Side-chain changes in a nanobody against a bacterial toxin

The surface that the nanobody covered on its target, a bacterial toxin, combined nonpolar side chains on β-strands, neighbouring loops and a positively charged stretch of helix. Every structure and outcome here came from computational prediction, and none from an experiment.

Target sequence: MKYEWDSEKNEWLKEERGISFEKILFHLARGDVWKLTDHPDQENYPGQRIYFVVVEDYIYLVPHVVEKDDIFLKTIIPSRKATQAYKKEQEG

Starting nanobody: EVQLLESGGGEVQPGGSLRLSCAASGFDLGDSVMSWYRQAPGKQREWVSTIYPANIPLYAESVKGRFTISRDNAKNTLYLQMSSLRAEDTAVYYCARDYDSPDGYDDDDDNIVWGQGTLVTVKP

The two are predicted to dock like this:
Amino acid sequence: MKYEWDSEKNEWLKEERGISFEKILFHLARGDVWKLTDHPDQENYPGQRIYFVVVEDYIYLVPHVVEKDDIFLKTIIPSRKATQAYKKEQEG
Amino acid sequence: EVQLLESGGGEVQPGGSLRLSCAASGFDLGDSVMSWYRQAPGKQREWVSTIYPANIPLYAESVKGRFTISRDNAKNTLYLQMSSLRAEDTAVYYCARDYDSPDGYDDDDDNIVWGQGTLVTVKP
Repeated sequence: MKYEWDSEKNEWLKEERGISFEKILFHLARGDVWKLTDHPDQENYPGQRIYFVVVEDYIYLVPHVVEKDDIFLKTIIPSRKATQAYKKEQEG
Repeated sequence: EVQLLESGGGEVQPGGSLRLSCAASGFDLGDSVMSWYRQAPGKQREWVSTIYPANIPLYAESVKGRFTISRDNAKNTLYLQMSSLRAEDTAVYYCARDYDSPDGYDDDDDNIVWGQGTLVTVKP
């Protein structure tokens, strides 16, 4: 299984969001995934799934598509709301 | 100038449906993290739903399966489709441009742009 991404998008993420696909990959390899869901709009986003990746107790939404043995990571979105849900679940 | 204008509120019977709209101006709604919040009389404002870039929605547990957040980027408009409405859904509903950084502070006034609200009343 290989992870791939757009290098130009990765540079944008580093500059604008302080996060990179390499950092996400490190956490994916550790199994730091709180959950994995399908994109709820499969008509407009067929085959797209979303990792909820835990990075330093914060949740990042990572939409991706799977082709054969490859996973193409589309972007990295920090989510305060997902983080709040994650922390509540960890307490309980 | 960034502005949000909600509409679509009204009175409805239990089990009914309403669609709220939020017209945005002064920014591109499609690049933003957009949320709905609500505030019942005498209660603190509570989060209802958020839509992220790539149209990824999240919902509060209390509305999951009943409410659908969506947006029309061509009209720069956010929507909340509410169904199976209950008396406890009675509140003023606010559209908001939320923040999307883990380094951001709480949802205080400096980071969130609020609309003026639209009242939804579900009769007992």

Numbering runs sequentially along each chain, not by an antibody scheme. At the start, the binder's CDR2 loop covered target residues including Ile50, Phe52, Leu61 and Ile77, while CDR3 and the framework met the helix at target Arg80 and Lys81. Each round made one change to the current lead, the best design up to that point.

1. Asp31Tyr was flagged by the prediction for a possible affinity loss. Neither side chain at this CDR1 position kept a steady hold on the target, so the contacts did not explain the result. Asp31 stayed.

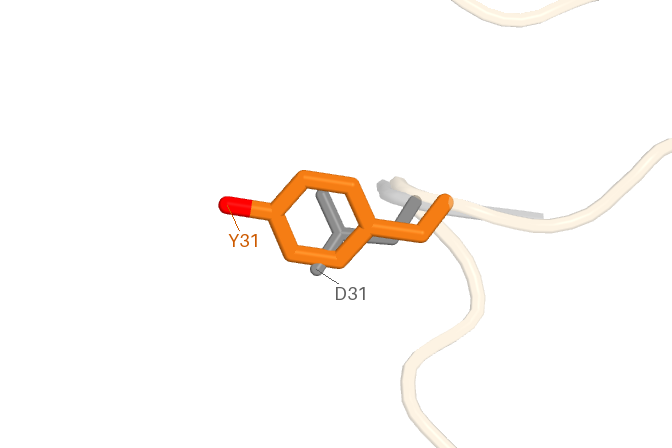
Asp31Tyr, with the old side chain gray and the new one orange; target residues, blue in the close-ups, are too distant to appear here. Here and below, any dashes link polar atoms that lie close in one sampled model; a bond that most other predictions lack is treated as absent in the text.

2. The Tyr52Ser variant was predicted to bind far more weakly than the current lead and was dropped. In CDR2, the tyrosine had rested against target Leu61, Ile77 and Ser79 and hydrogen-bonded to Ser79. The variant could not be placed reliably, which suggested that a hydroxyl without the ring's bulk and reach was insufficient.

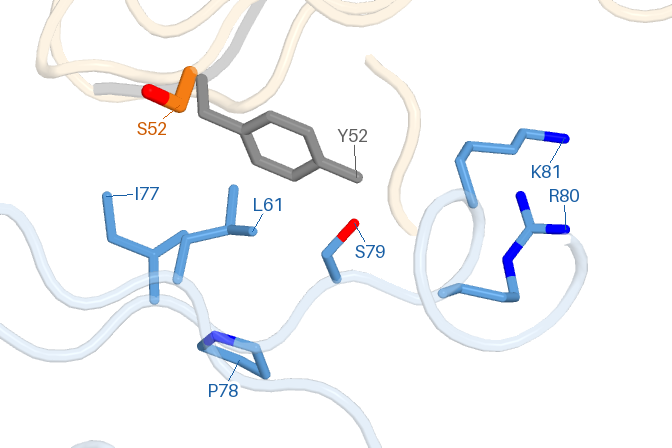
Tyr52Ser beside target Leu61, Ile77 and Ser79.

3. Leu58Tyr appeared detrimental to modelled binding and was discarded. This CDR2 leucine had touched target Phe52, Lys81 and Ala82, and tyrosine kept only the latter two. New contacts formed elsewhere, but binder Tyr52 lost target Leu61 and binder Ile56 lost target Pro63, so the larger ring may have unsettled the nonpolar packing.

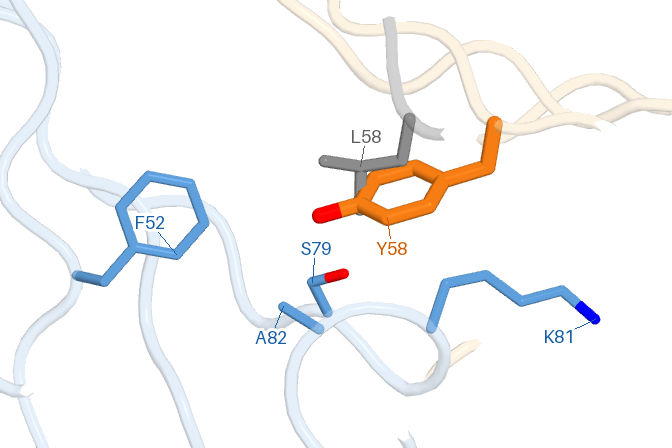
Leu58Tyr with target Phe52, Lys81 and Ala82.

4. The Ile56Gly change seemed to hurt predicted binding badly. Isoleucine had reached from CDR2 to target Ile50 and Pro63, whereas the glycine variant had no dependable binding arrangement. Removing the side chain probably left that hydrophobic patch uncovered, and Ile56 was retained.

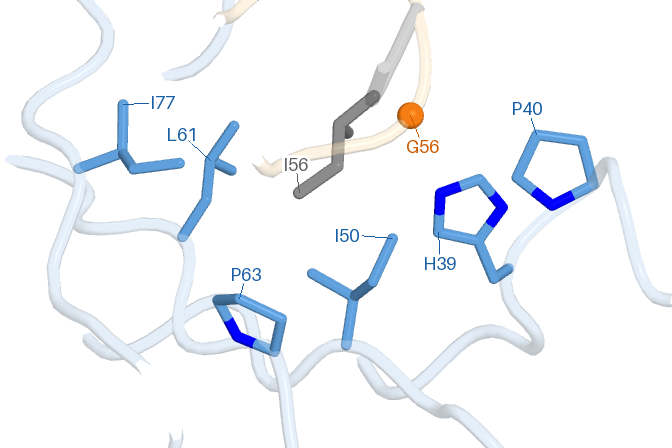
Ile56Gly near target Ile50, Leu61 and Pro63.

5. Basically, Asn55Phe pushed computed binding sharply downward. The CDR2 asparagine had both leaned on target Tyr45 and hydrogen-bonded to it. Phenylalanine preserved the touch without the bond, suggesting that this loop tyrosine was better served by a polar partner. Asn55 stayed.

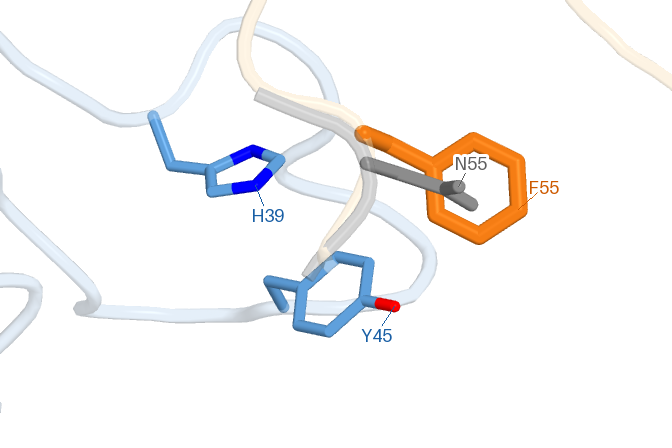
Asn55Phe with target His39 and Tyr45.

6. Tyr99Glu was flagged as possibly neutral for predicted affinity and was not carried forward. The CDR3 tyrosine had lain against target Arg80 and hydrogen-bonded to it, while glutamate only grazed it. Gains elsewhere may have compensated: binder Asp100 formed a salt bridge with that arginine, and binder Pro53 met target Ile77.

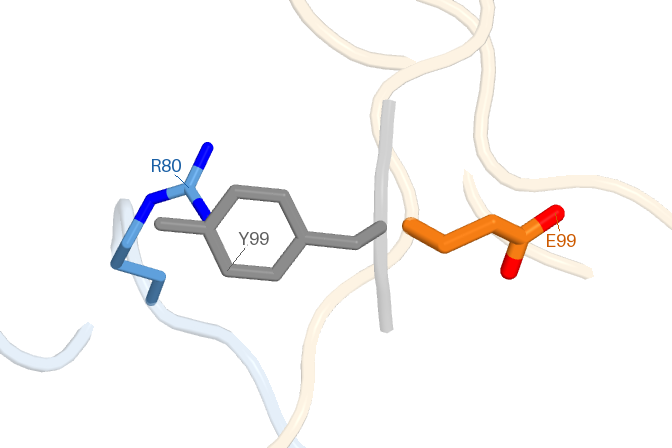
Tyr99Glu beside target Arg80.

7. The Leu58Ile variant was modelled as a much weaker binder than the current lead. Leucine's contacts with target Phe52, Lys81 and Ala82 gave way to an uncertain placement of the binder. Isoleucine is equally large but branches nearer the backbone, so, as with tyrosine, a mismatch in shape was plausible. Leu58 remained.

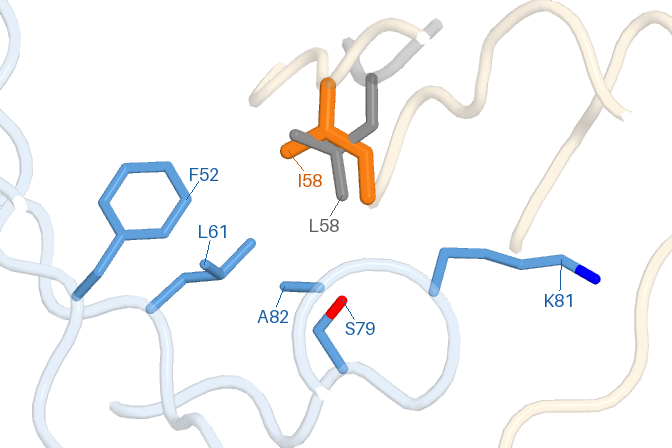
Leu58Ile among target Phe52, Leu61, Lys81 and Ala82.

8. Ala54Lys appeared highly detrimental to predicted binding and was set aside. This CDR2 alanine had made a backbone hydrogen bond to target His39, but lysine yielded no trustworthy complex. Its positive charge may have been unwelcome near target Lys74.

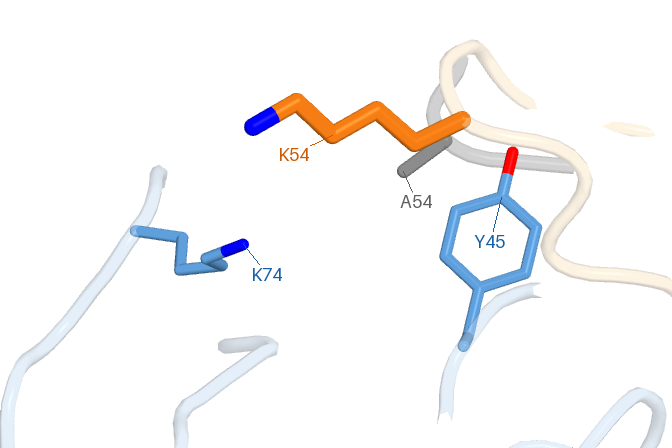
Ala54Lys with target Tyr45 and Lys74.

9. The Ala54Tyr change seemed to help predicted binding, and the variant became the current lead. Tyrosine kept the backbone bond to target His39 and added packing against target Tyr45, Pro63, Lys74 and Thr75, while binder Pro53 gained contact with target Ile77. An uncharged ring apparently covered surface beyond alanine's reach, so size alone was unlikely to explain the lysine result.

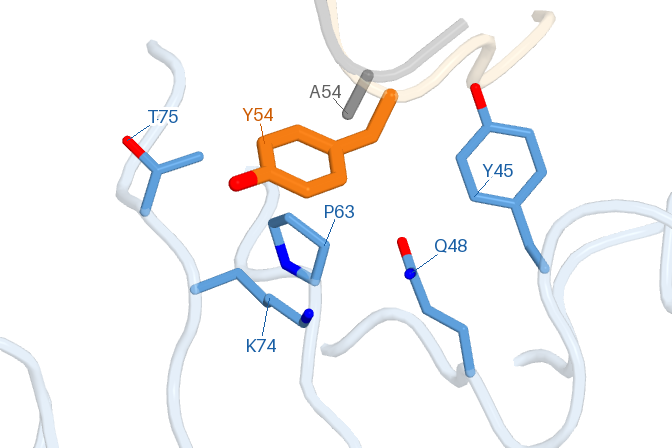
Ala54Tyr among target Tyr45, Pro63, Lys74 and Thr75.

10. Tyr52Leu pushed modelled binding downward and was not kept. Leucine still met target Leu61 and Ile77 but gave up both the packing and the hydrogen bond at target Ser79. Nonpolar bulk seemed to do only part of the tyrosine's job.

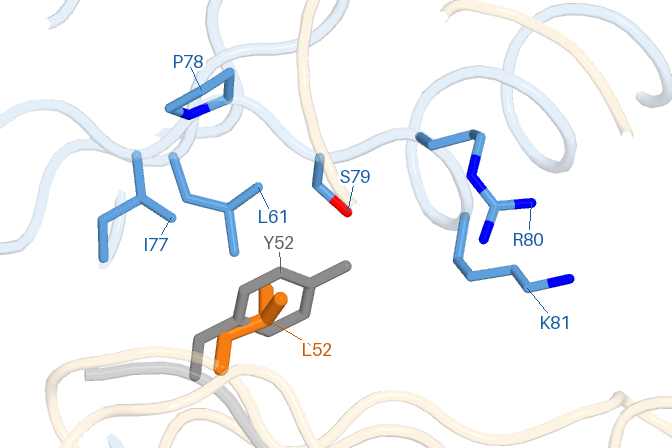
Tyr52Leu beside target Leu61, Ile77 and Ser79.

11. Tyr52Asn was flagged for a possible large loss of computed affinity. The tyrosine's hold on target Leu61, Ile77 and Ser79 was replaced by no reliable arrangement. Taken with serine and leucine, this suggested that the site favored a large hydrophobic body and a polar tip together. Tyr52 stayed.

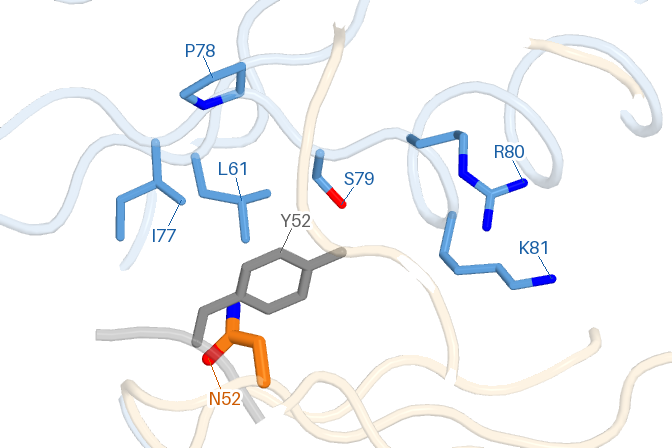
Tyr52Asn beside target Leu61, Ile77 and Ser79.

12. The Pro57Asn variant was predicted to be a far weaker binder than the current lead and was dropped. Both residues at this CDR2 position lay against target Pro40. Neighbouring binder residues gained contacts with target His39 and Asp41, while binder Pro53 lost target Ile77. These shifts hardly explained so large a fall; proline's ring may have been holding the loop in shape.

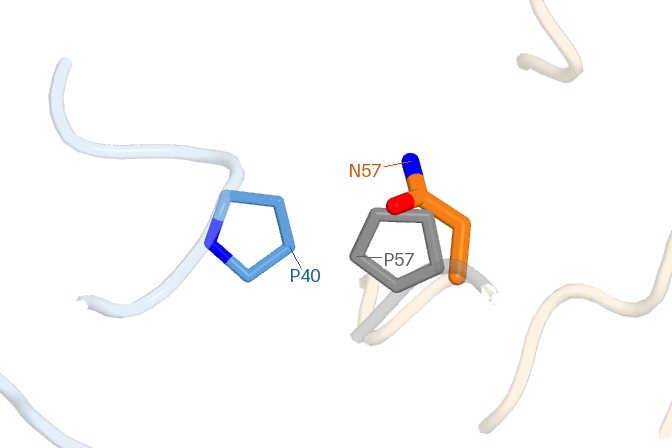
Pro57Asn next to target Pro40.

13. Gly104His appeared beneficial to computed binding and joined Ala54Tyr in the current lead. The CDR3 glycine had only brushed target Arg80, and histidine made similarly faint contact with target Tyr58 and Arg80. The benefit was probably indirect: binder Tyr99 gained a backbone hydrogen bond and binder Asp100 a salt bridge, both to that arginine, although framework Tyr37 lost its bond to target Lys81.

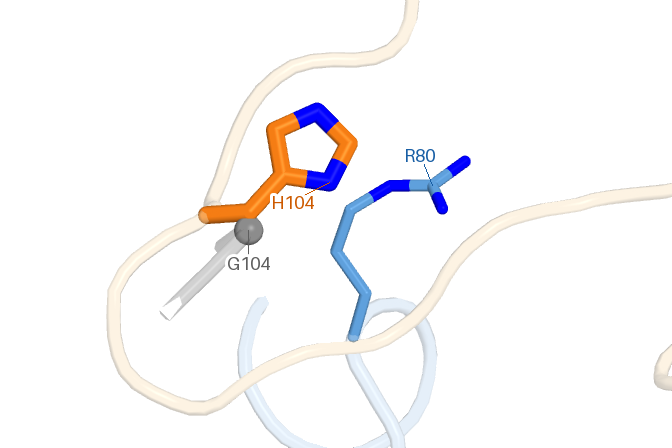
Gly104His near target Arg80.

14. The Ser101Gly change seemed to hurt modelled binding and was discarded. The CDR3 serine had made a backbone hydrogen bond to target Tyr58, whereas glycine merely skimmed target Pro78. Binder Tyr37 also switched its hydrogen bond from target Arg80 to Lys81, and binder Tyr54 lost target Tyr45. Glycine's flexibility may have loosened the loop.

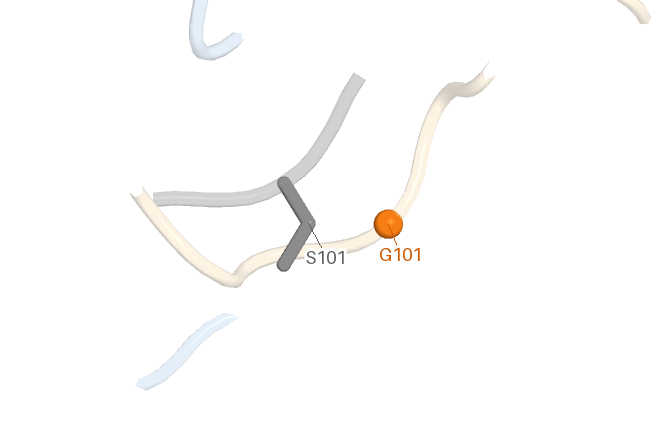
Ser101Gly, with no target residue near enough to be drawn.

15. Basically, Ile56His drove predicted binding steeply downward. Isoleucine had fitted against target Ile50 and Pro63, but with histidine the binder's position was unresolved. A flat, polar ring apparently could not stand in for a branched hydrocarbon on this patch, and Ile56 remained.

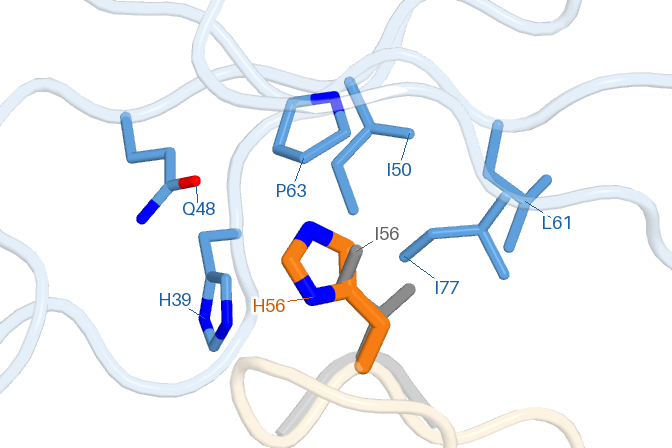
Ile56His among target Ile50, Leu61, Pro63 and Ile77.

16. Ser101Arg was flagged as possibly making no difference to predicted affinity, and serine stayed. Arginine preserved the backbone hydrogen bond to target Tyr58. Set beside the glycine result, this implied that backbone geometry mattered more here than side-chain size or charge.

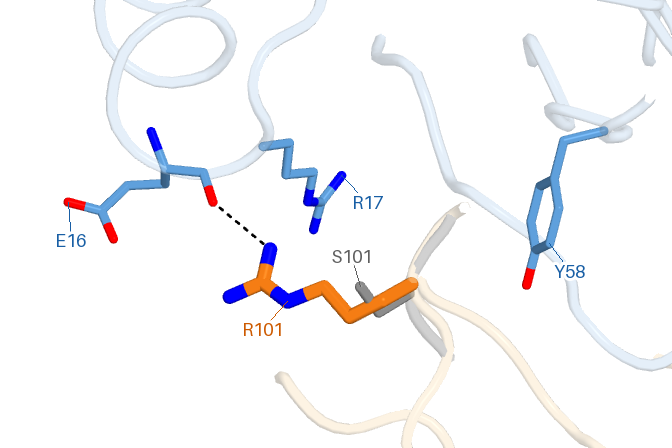
Ser101Arg with target Glu16, Arg17 and Tyr58.

17. The Tyr54Phe variant was expected to bind about as well as the current lead, which kept its tyrosine. Phenylalanine reproduced the backbone bond to target His39 and the packing against target Tyr45, Pro63, Lys74 and Thr75. The earlier gain over alanine therefore probably came from the ring, with the hydroxyl adding little.

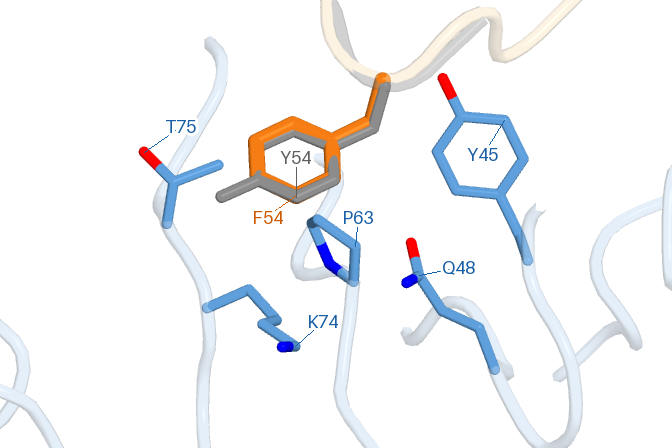
Tyr54Phe among target Tyr45, Pro63, Lys74 and Thr75.

18. Pro53Glu appeared beneficial to predicted binding and was carried forward. This CDR2 proline had touched only target Ile77. Glutamate kept that contact and added salt bridges to target Lys9 and Arg17, while binder Tyr54 picked up target Gln48. Its methylene groups likely replaced proline's packing as its carboxylate reached the two basic helix residues.

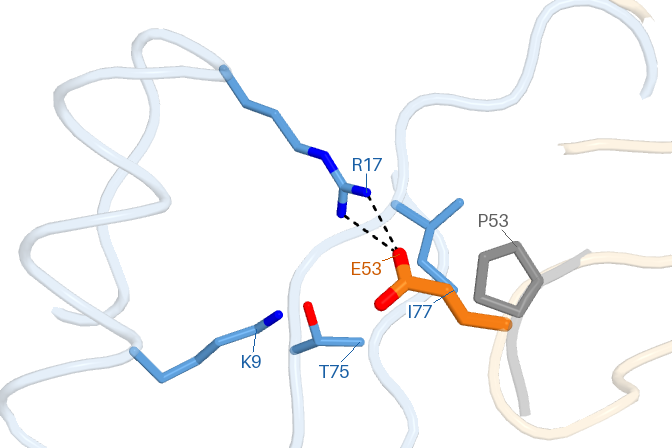
Pro53Glu with target Lys9, Arg17, Thr75 and Ile77.

The best design overall combined Ala54Tyr, Gly104His and Pro53Glu. It was predicted to bind far better than the starting nanobody, and its interface was modelled with confidence.

Final nanobody: EVQLLESGGGEVQPGGSLRLSCAASGFDLGDSVMSWYRQAPGKQREWVSTIYEYNIPLYAESVKGRFTISRDNAKNTLYLQMSSLRAEDTAVYYCARDYDSPDHYDDDDDNIVWGQGTLVTVKP

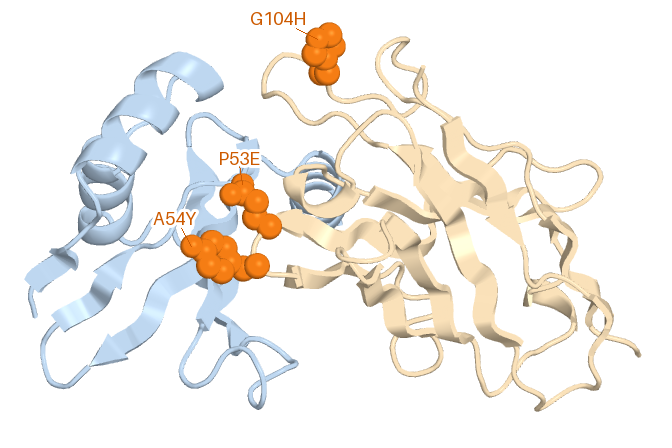
The whole final complex, with the target pale blue, the binder pale orange and the side chains that differ from the start as orange spheres.

For this target, the predictions favored a closely fitted CDR2 as the core of the interface. They preferred tyrosine at binder position 52, spanning target Leu61, Ile77 and Ser79, with isoleucine at 56 and leucine at 58 on the nonpolar strands. Around these, they favored glutamate at 53 facing target Lys9 and Arg17, an aromatic ring at 54, a hydrogen-bonding asparagine at 55 and proline at 57.

In CDR3, the favored design set Asp98, Asp100 and Asp107 against target Arg80, though these aspartates were never varied. Histidine was preferred to glycine at binder position 104, while 99 tolerated glutamate and 101 tolerated arginine. The binder changes to avoid, by these predictions, were small polar residues or leucine at 52, lysine at 54, phenylalanine at 55, reshaped side chains at 56 to 58, glycine at 101 and tyrosine at 31.